# Antibody Fv designs against a Clostridia anaerobic benzoate catabolism transcriptional regulator

Target sequence: MEYFEILGIIVCEMRKEKKMSRKTLAMETGYSSTQIGRLERGKIKNPAYKMIAEIENVLDINMRSEIENFANKSDDKIAGIYKN

Starting Fv, numbered sequentially along each chain: VH: EVQLQESGPSLVKPSQTLSLTCSVTGDSVTSQSWSWIRKFPGNKLEYMGYISVSGETYYHPSLKSRISITRDTSKNQYYLQLNSVTTEDTATYYCASYSLDVWGAGTTVTVSS VL: DIVLTQSPATLSVTPGDSVSLSCRASQSVGAFLHWYQQKSHESPRLLIKYASILESGIPSRFSGSGSGTDFTLSINSVETEDFGMYFCQQSFDYPYTFGGGTKLEIK

The two are predicted to dock like this:
Amino acid sequence: MEYFEILGIIVCEMRKEKKMSRKTLAMETGYSSTQIGRLERGKIKNPAYKMIAEIENVLDINMRSEIENFANKSDDKIAGIYKN
Amino acid sequence: EVQLQESGPSLVKPSQTLSLTCSVTGDSVTSQSWSWIRKFPGNKLEYMGYISVSGETYYHPSLKSRISITRDTSKNQYYLQLNSVTTEDTATYYCASYSLDVWGAGTTVTVSS
Amino acid sequence: DIVLTQSPATLSVTPGDSVSLSCRASQSVGAFLHWYQQKSHESPRLLIKYASILESGIPSRFSGSGSGTDFTLSINSVETEDFGMYFCQQSFDYPYTFGGGTKLEIK
């Protein structure tokens, strides 16, 4: 799974956890709902630093930490029994 | 280990309200989001909605006028209410975690005169 | 609503065969596609999440691939306990939807 796909998953899941629609996140970050949707689907392979920073600010998350946590949990779930 | 168990009536008459309970063990009902799913005869699954950690709800648009999902922290349970049922609501009802990695055993509800 | 179309509807195989089950989305769901198994008289069991991540405790003969609109669940060397229904489910957009299922049955 590519880095930008993991990024898209985190944005979508953290946005949902905050009960935020794509439209609301778009308004709060100054991007379009289409751009947010493309980001979440992993269609933006090299997202601009500014886009990520504004999403971090609106969602109140540390993107690097969230990506590391997702990758570790995914390795654990892929490896499964070894991490038990 | 989180475990979920549905309870409620197996038979409900048309126009009545279907009320189901999901008992949560191994975790607090407020520690994560919880879902209701149903499976119709013919193996069609429908995601009905969820209740979030903060107590906010999301409902399938086709059910929005009839559905209510609530919870009771003191009993560690969450609930499904589906108003004005018809025979089309006959299904097996499941409670599940939001990510659908933990499911209850399911309870079959028949809506019939 | 995002429609998920699973094919084939039924797949008849002998234990030891390797199989692939298809799920196609009516629009892109990115990696937000999950696979479930449901055997007779049981609740669904999560097999694969986010298209390709194997759920803890699921045998390694199960694998998932795809992104966007075309997804595949693969079972390498089917075992007798694998017969049952398989569903895909998308969590990209509300309402969340399931595919119509593929029945894996003994030949």

All structures and binding outcomes here were computed from models of the interface, and none was measured.

## Heavy S52D and light K49Y

The mutant carrying heavy S52D and light K49Y was classified as strongly affinity-reducing in the prediction. Neither heavy Ser52, in CDR-H2, nor light Lys49, in the framework, had made steady contact with the target. The mutant could not be placed reliably, and the old contacts did not explain why. The starting design remained the baseline.

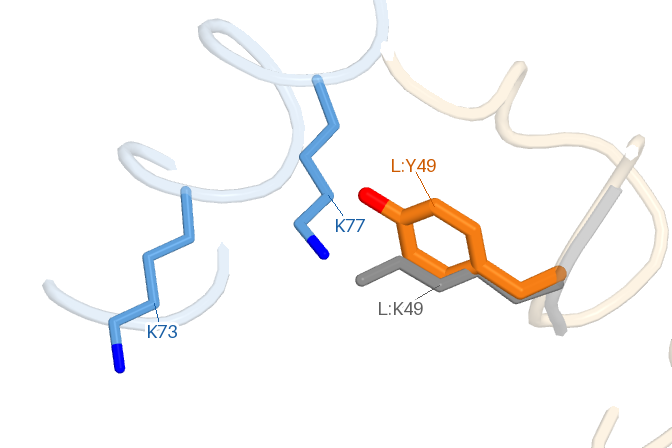
Light K49Y near target Lys73 and Lys77, overlaid on the baseline pose, with the old side chain gray, the new one orange and target residues blue. The close-ups each come from a single predicted structure, whose polar contacts are dashed; the text follows the consensus of the predictions, so the two can differ.

## Heavy S54K, heavy Y98I and light D93N

For heavy S54K, heavy Y98I and light D93N, predicted binding worsened greatly. Heavy Ser54 had no stable contact, and heavy Tyr98 in CDR-H3 only grazed target Glu13 and Lys16. Light Asp93 in CDR-L3, however, had formed a salt bridge with target Arg22. Neutral asparagine cannot supply that charge, which may have contributed to the lack of a dependable pose.

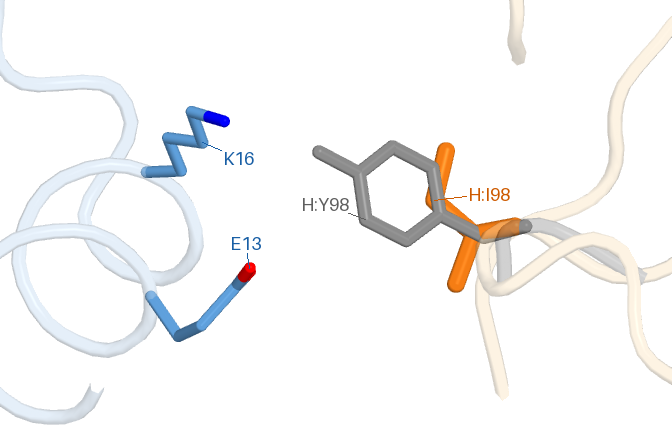
Heavy Y98I beside target Glu13 and Lys16, overlaid on the baseline pose.

## Light V29W and F92W

With light V29W and F92W, the modelled binder gripped the target far worse. Val29 in CDR-L1 had brushed target Arg41. Phe92 in CDR-L3 had packed against target Arg22, Glu40 and Arg41, with its backbone hydrogen-bonded to Arg22. No convincing complex emerged, perhaps because two bulky indoles crowded this patch.

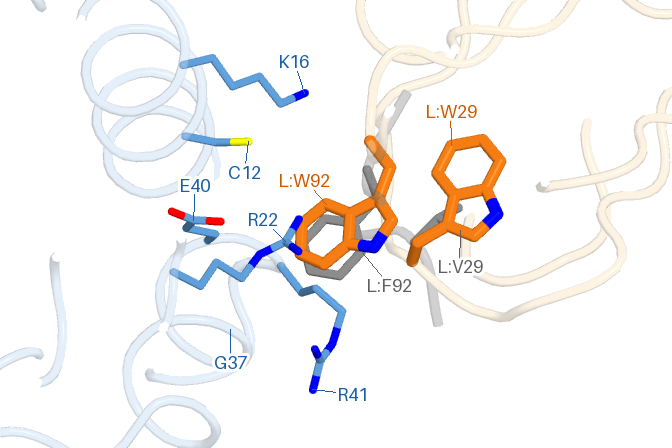
Light F92W and V29W with target Arg22, Glu40 and Arg41.

## Light G30Y and Y96L

The computed verdict on light G30Y and Y96L was sharply reduced binding. Gly30 in CDR-L1 had just reached target Arg41, while Tyr96 in CDR-L3 had hydrogen-bonded to target Lys16. Leucine has no hydroxyl for that bond, and replacing glycine restricts a loop's backbone. Either could explain the uncertain placement.

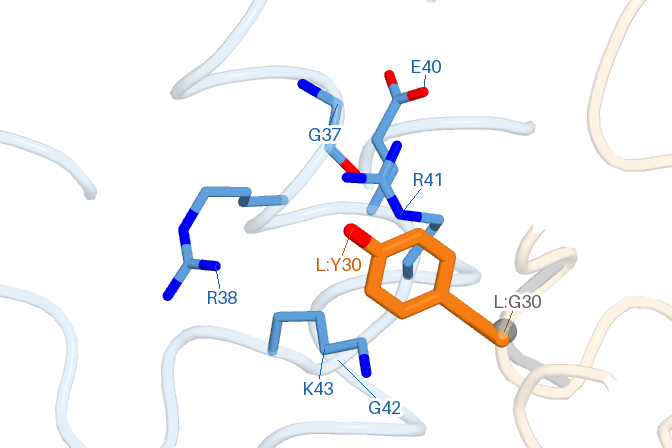
Light G30Y near target Glu40 and Arg41, overlaid on the baseline pose.

## Heavy E56A, light A31G and light F32Y

With heavy E56A, light A31G and light F32Y, predicted binding came out weaker than for the baseline. In CDR-H2, heavy Ala56 kept only a trace of the glutamate's packing against target Lys19. In CDR-L1, light Gly31 lost the alanine's faint contact with target Met1 and Ile9. Light Tyr32 still packed on target Ile9 and Cys12, added Glu40, and hydrogen-bonded to the backbone of Gly8, Ile9 and Glu40.

Elsewhere, the hydrogen bond to target Glu13 passed from light Tyr50 to heavy Tyr98, and light Tyr94 settled against target Lys16. The added contacts apparently did not offset the losses, and the baseline stood.

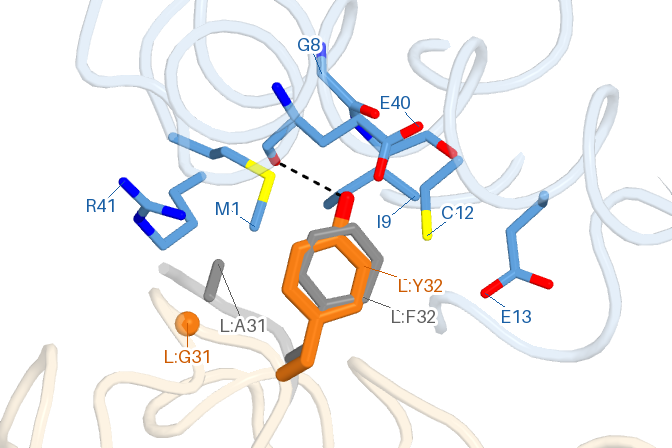
Light F32Y and A31G with target Met1, Gly8, Ile9, Cys12 and Glu40.

## Heavy S54G and light S91R

Heavy S54G with light S91R was predicted to be strongly affinity-reducing. Heavy Ser54 had no lasting contact to lose, but the backbone of light Ser91 in CDR-L3 had hydrogen-bonded to target Lys16. A long, positive arginine beside that lysine could bring both crowding and repulsion, though no trustworthy pose was available to show it.

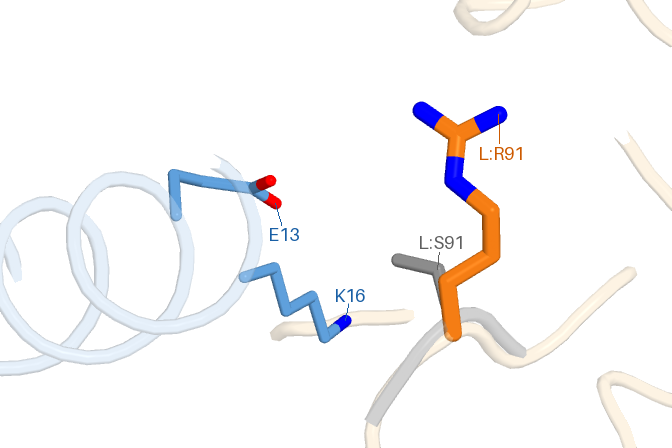
Light S91R beside target Glu13 and Lys16, overlaid on the baseline pose.

## Light K49N and F92E

For light K49N and F92E, modelled binding deteriorated severely. Lys49 had no steady partner, whereas Phe92 lay against target Arg22, Glu40 and Arg41. Glutamate might seem suited to two arginines, but it gives up the ring's flat packing surface and brings a like charge toward Glu40. The mutant's position on the target was left unresolved.

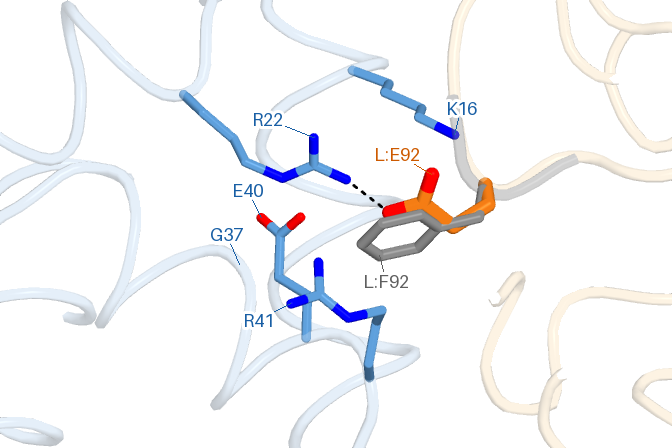
Light F92E with target Arg22, Glu40 and Arg41.

## Light G30S and K49S

With light G30S and K49S, the predicted grip was much poorer. Gly30 had made only glancing contact with target Arg41 and Lys49 nothing steady, so lost contacts did not account for the missing reliable pose. Both positions may have mattered for loop shape.

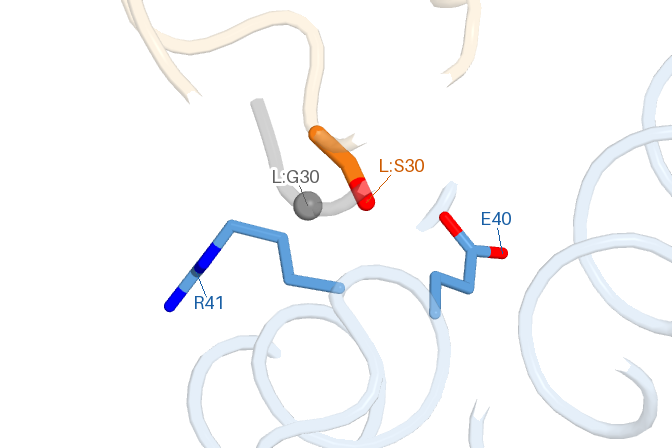
Light G30S near target Glu40 and Arg41.

## Light F32K, Y50A and F92L

The predicted verdict on light F32K, Y50A and F92L was greatly reduced binding. Phe32 had covered target Ile9 and Cys12. Tyr50 in CDR-L2 had packed on target Ile9 and Phe70 and hydrogen-bonded to Glu13, and Phe92 had occupied the patch around target Arg22. Removing all three rings probably stripped away too much packing for the complex to be modelled with confidence.

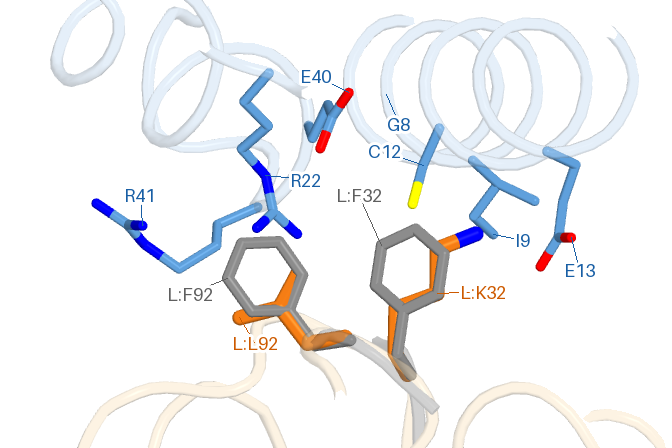
Light F92L and F32K with target Ile9, Cys12, Arg22, Glu40 and Arg41, overlaid on the baseline pose.

## Light S28A, F32N and I53V

With light S28A, F32N and I53V, computed binding came out about equal to the baseline. Ala28 in CDR-L1 skimmed target Arg41, as the serine had. Asn32 traded the ring's packing for faint contacts with target Ile9, Cys12, Glu13 and Glu40. In CDR-L2, Val53 retained the isoleucine's contact with target Ser74 but lost Met1 and Phe70.

New packing of light Phe92 on target Cys12 and light Tyr94 on target Lys16 may have compensated. A ring at light 32 was thus dispensable in this combination, but the mutant was not carried forward.

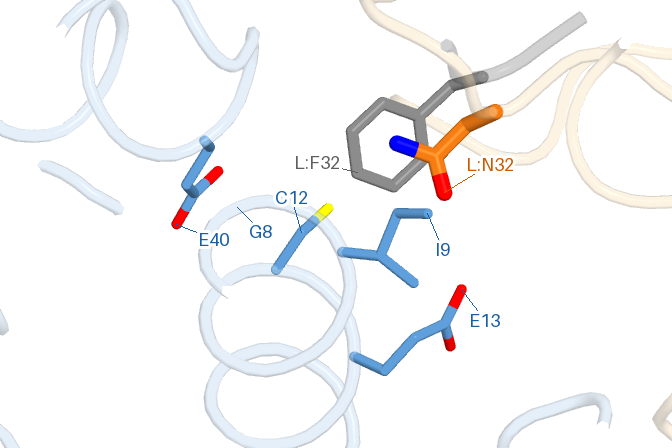
Light F32N with target Ile9, Cys12, Glu13 and Glu40.

## Light S56Y and F92Y

Light S56Y with F92Y fell into the strongly affinity-reducing class in the prediction. Ser56 in CDR-L2 had only grazed target Lys77. Tyr92 added just a hydroxyl to the ring that had rested on target Arg22, Glu40 and Arg41, yet no dependable pose resulted. That site may have been a tight fit, although the larger residue at light 56 could equally have been responsible.

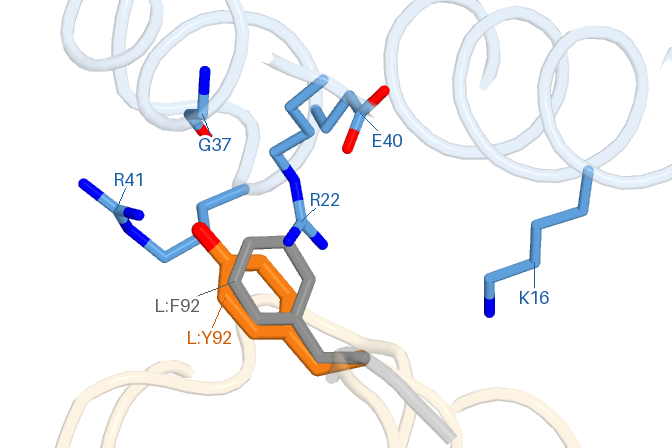
Light F92Y with target Arg22, Glu40 and Arg41, overlaid on the baseline pose.

## Light Y50N and S91Y

For light Y50N and S91Y, predicted binding worsened. The binder adopted a different pose, in which Asn50 had no steady contact in place of the tyrosine's hold on target Ile9, Glu13 and Phe70. Tyr91 packed on target Tyr49, and the serine's backbone bond to target Lys16 was gone. Shrinking one contact residue while enlarging another probably disfavored the original arrangement.

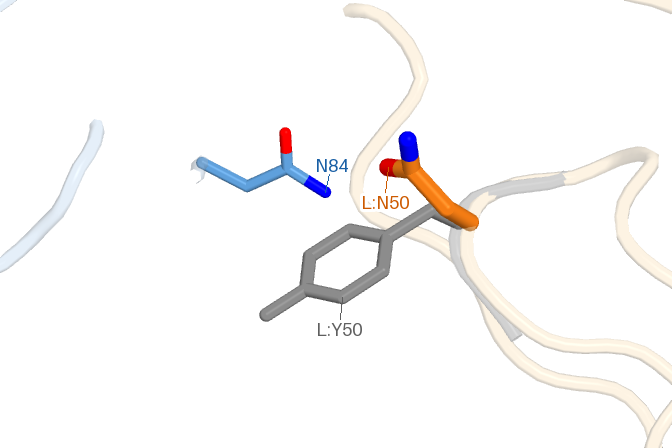
Light Y50N near target Asn84, with the baseline binder overlaid on the mutant's pose.

## Light Y50N and F92N

With light Y50N and F92N, the binder was expected to hold the target far less well. Small polar amides replaced the rings that had lain on target Ile9 and Phe70 and on target Arg22, Glu40 and Arg41. Losing packing at both patches plausibly explained why no credible placement was found.

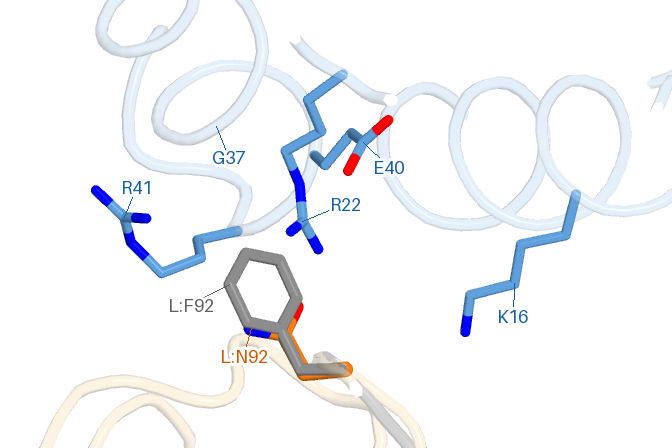
Light F92N with target Arg22, Glu40 and Arg41, overlaid on the baseline pose.

## Light A31L and F32H

The computed verdict on light A31L and F32H was improved binding. Where Ala31 had scarcely reached target Met1 and Ile9, the longer Leu31 packed on Met1 and Glu5. His32 preserved ring packing on target Ile9 and Cys12 and added a hydrogen bond to the Glu40 backbone. The pose shifted, with light Lys49 bonding to the backbone of target Lys73 and light Tyr94 packing on target Lys16.

Tyr32 had also bonded to Glu40 in a mutant predicted to be weaker, so that bond alone did not guarantee a gain. Histidine's compact ring and leucine's reach may both have helped. Both replacements entered the new baseline.

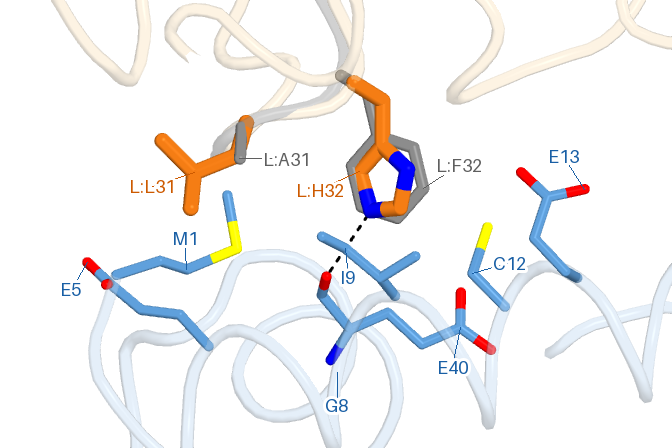
Light F32H and A31L with target Met1, Glu5, Ile9, Cys12 and Glu40.

## Heavy Q32R, heavy E56Q and light Y50W

With heavy Q32R, heavy E56Q and light Y50W, predicted binding came out far stronger than for the baseline. Heavy Arg32 in CDR-H1, like the glutamine, made no steady contact. Heavy Gln56 packed on target Lys19, which the glutamate had only brushed in this baseline. Light Trp50 gave up the tyrosine's hydrogen bond to target Glu13 but packed across Ile9, Glu13 and Phe70.

Heavy Tyr98 took over the bond to Glu13, and the backbone of light Phe92 gained one to target Lys16. A broad indole plausibly suited this partly hydrophobic surface, consistent with the poor results of mutants carrying alanine or asparagine there, though its contribution was not isolated. All three replacements were kept.

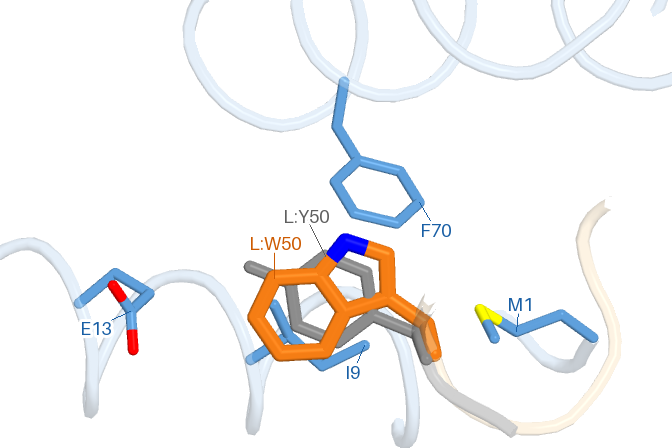
Light Y50W with target Met1, Ile9, Glu13 and Phe70.

## Final design

The best design combined heavy Q32R and E56Q with light A31L, F32H and Y50W. Its interface was modelled with confidence, and its predicted binding was far better than that of the starting Fv.

Final sequence: VH: EVQLQESGPSLVKPSQTLSLTCSVTGDSVTSRSWSWIRKFPGNKLEYMGYISVSGQTYYHPSLKSRISITRDTSKNQYYLQLNSVTTEDTATYYCASYSLDVWGAGTTVTVSS VL: DIVLTQSPATLSVTPGDSVSLSCRASQSVGLHLHWYQQKSHESPRLLIKWASILESGIPSRFSGSGSGTDFTLSINSVETEDFGMYFCQQSFDYPYTFGGGTKLEIK

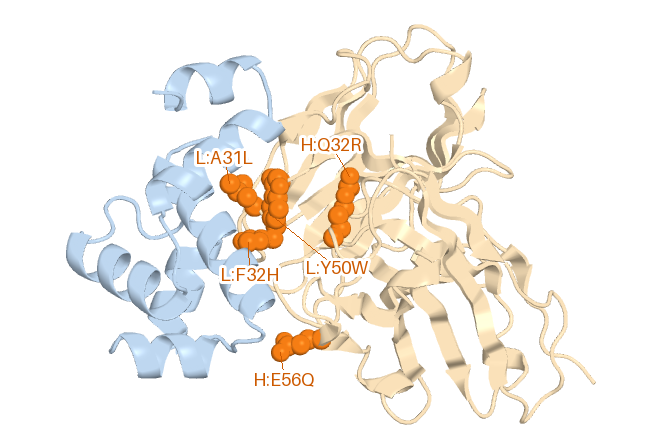
The whole final complex, with the target pale blue, the binder pale orange and side chains that differ from the start as orange spheres.

## What the predictions favored

The light chain carried most of the interface. Against the target surface formed by Met1, Glu5, Ile9, Cys12, Phe70 and Ser74, the predictions favored an aliphatic leucine at light 31, a compact hydrogen-bonding ring at light 32 and a large aromatic at light 50, with isoleucine retained at light 53.

CDR-L3 was best left intact. Light Phe92 packed on target Arg22, Glu40 and Arg41, and acidic light Asp93 paired with Arg22. Target Lys16 was held by the backbones of light Ser91 and Phe92, the ring of Tyr94 and a hydrogen bond from Tyr96. From the heavy chain, Tyr98 bonded to target Glu13, while Gln56 and the Thr57 backbone engaged target Lys19.

The predictions argued against small side chains at light 50, bulky ones at light 91, and replacing light Phe92, even with another aromatic. Mutants altering light Gly30 or Lys49 also fared badly despite little initial contact. Every mutant combined several replacements, so each of these preferences remains an inference.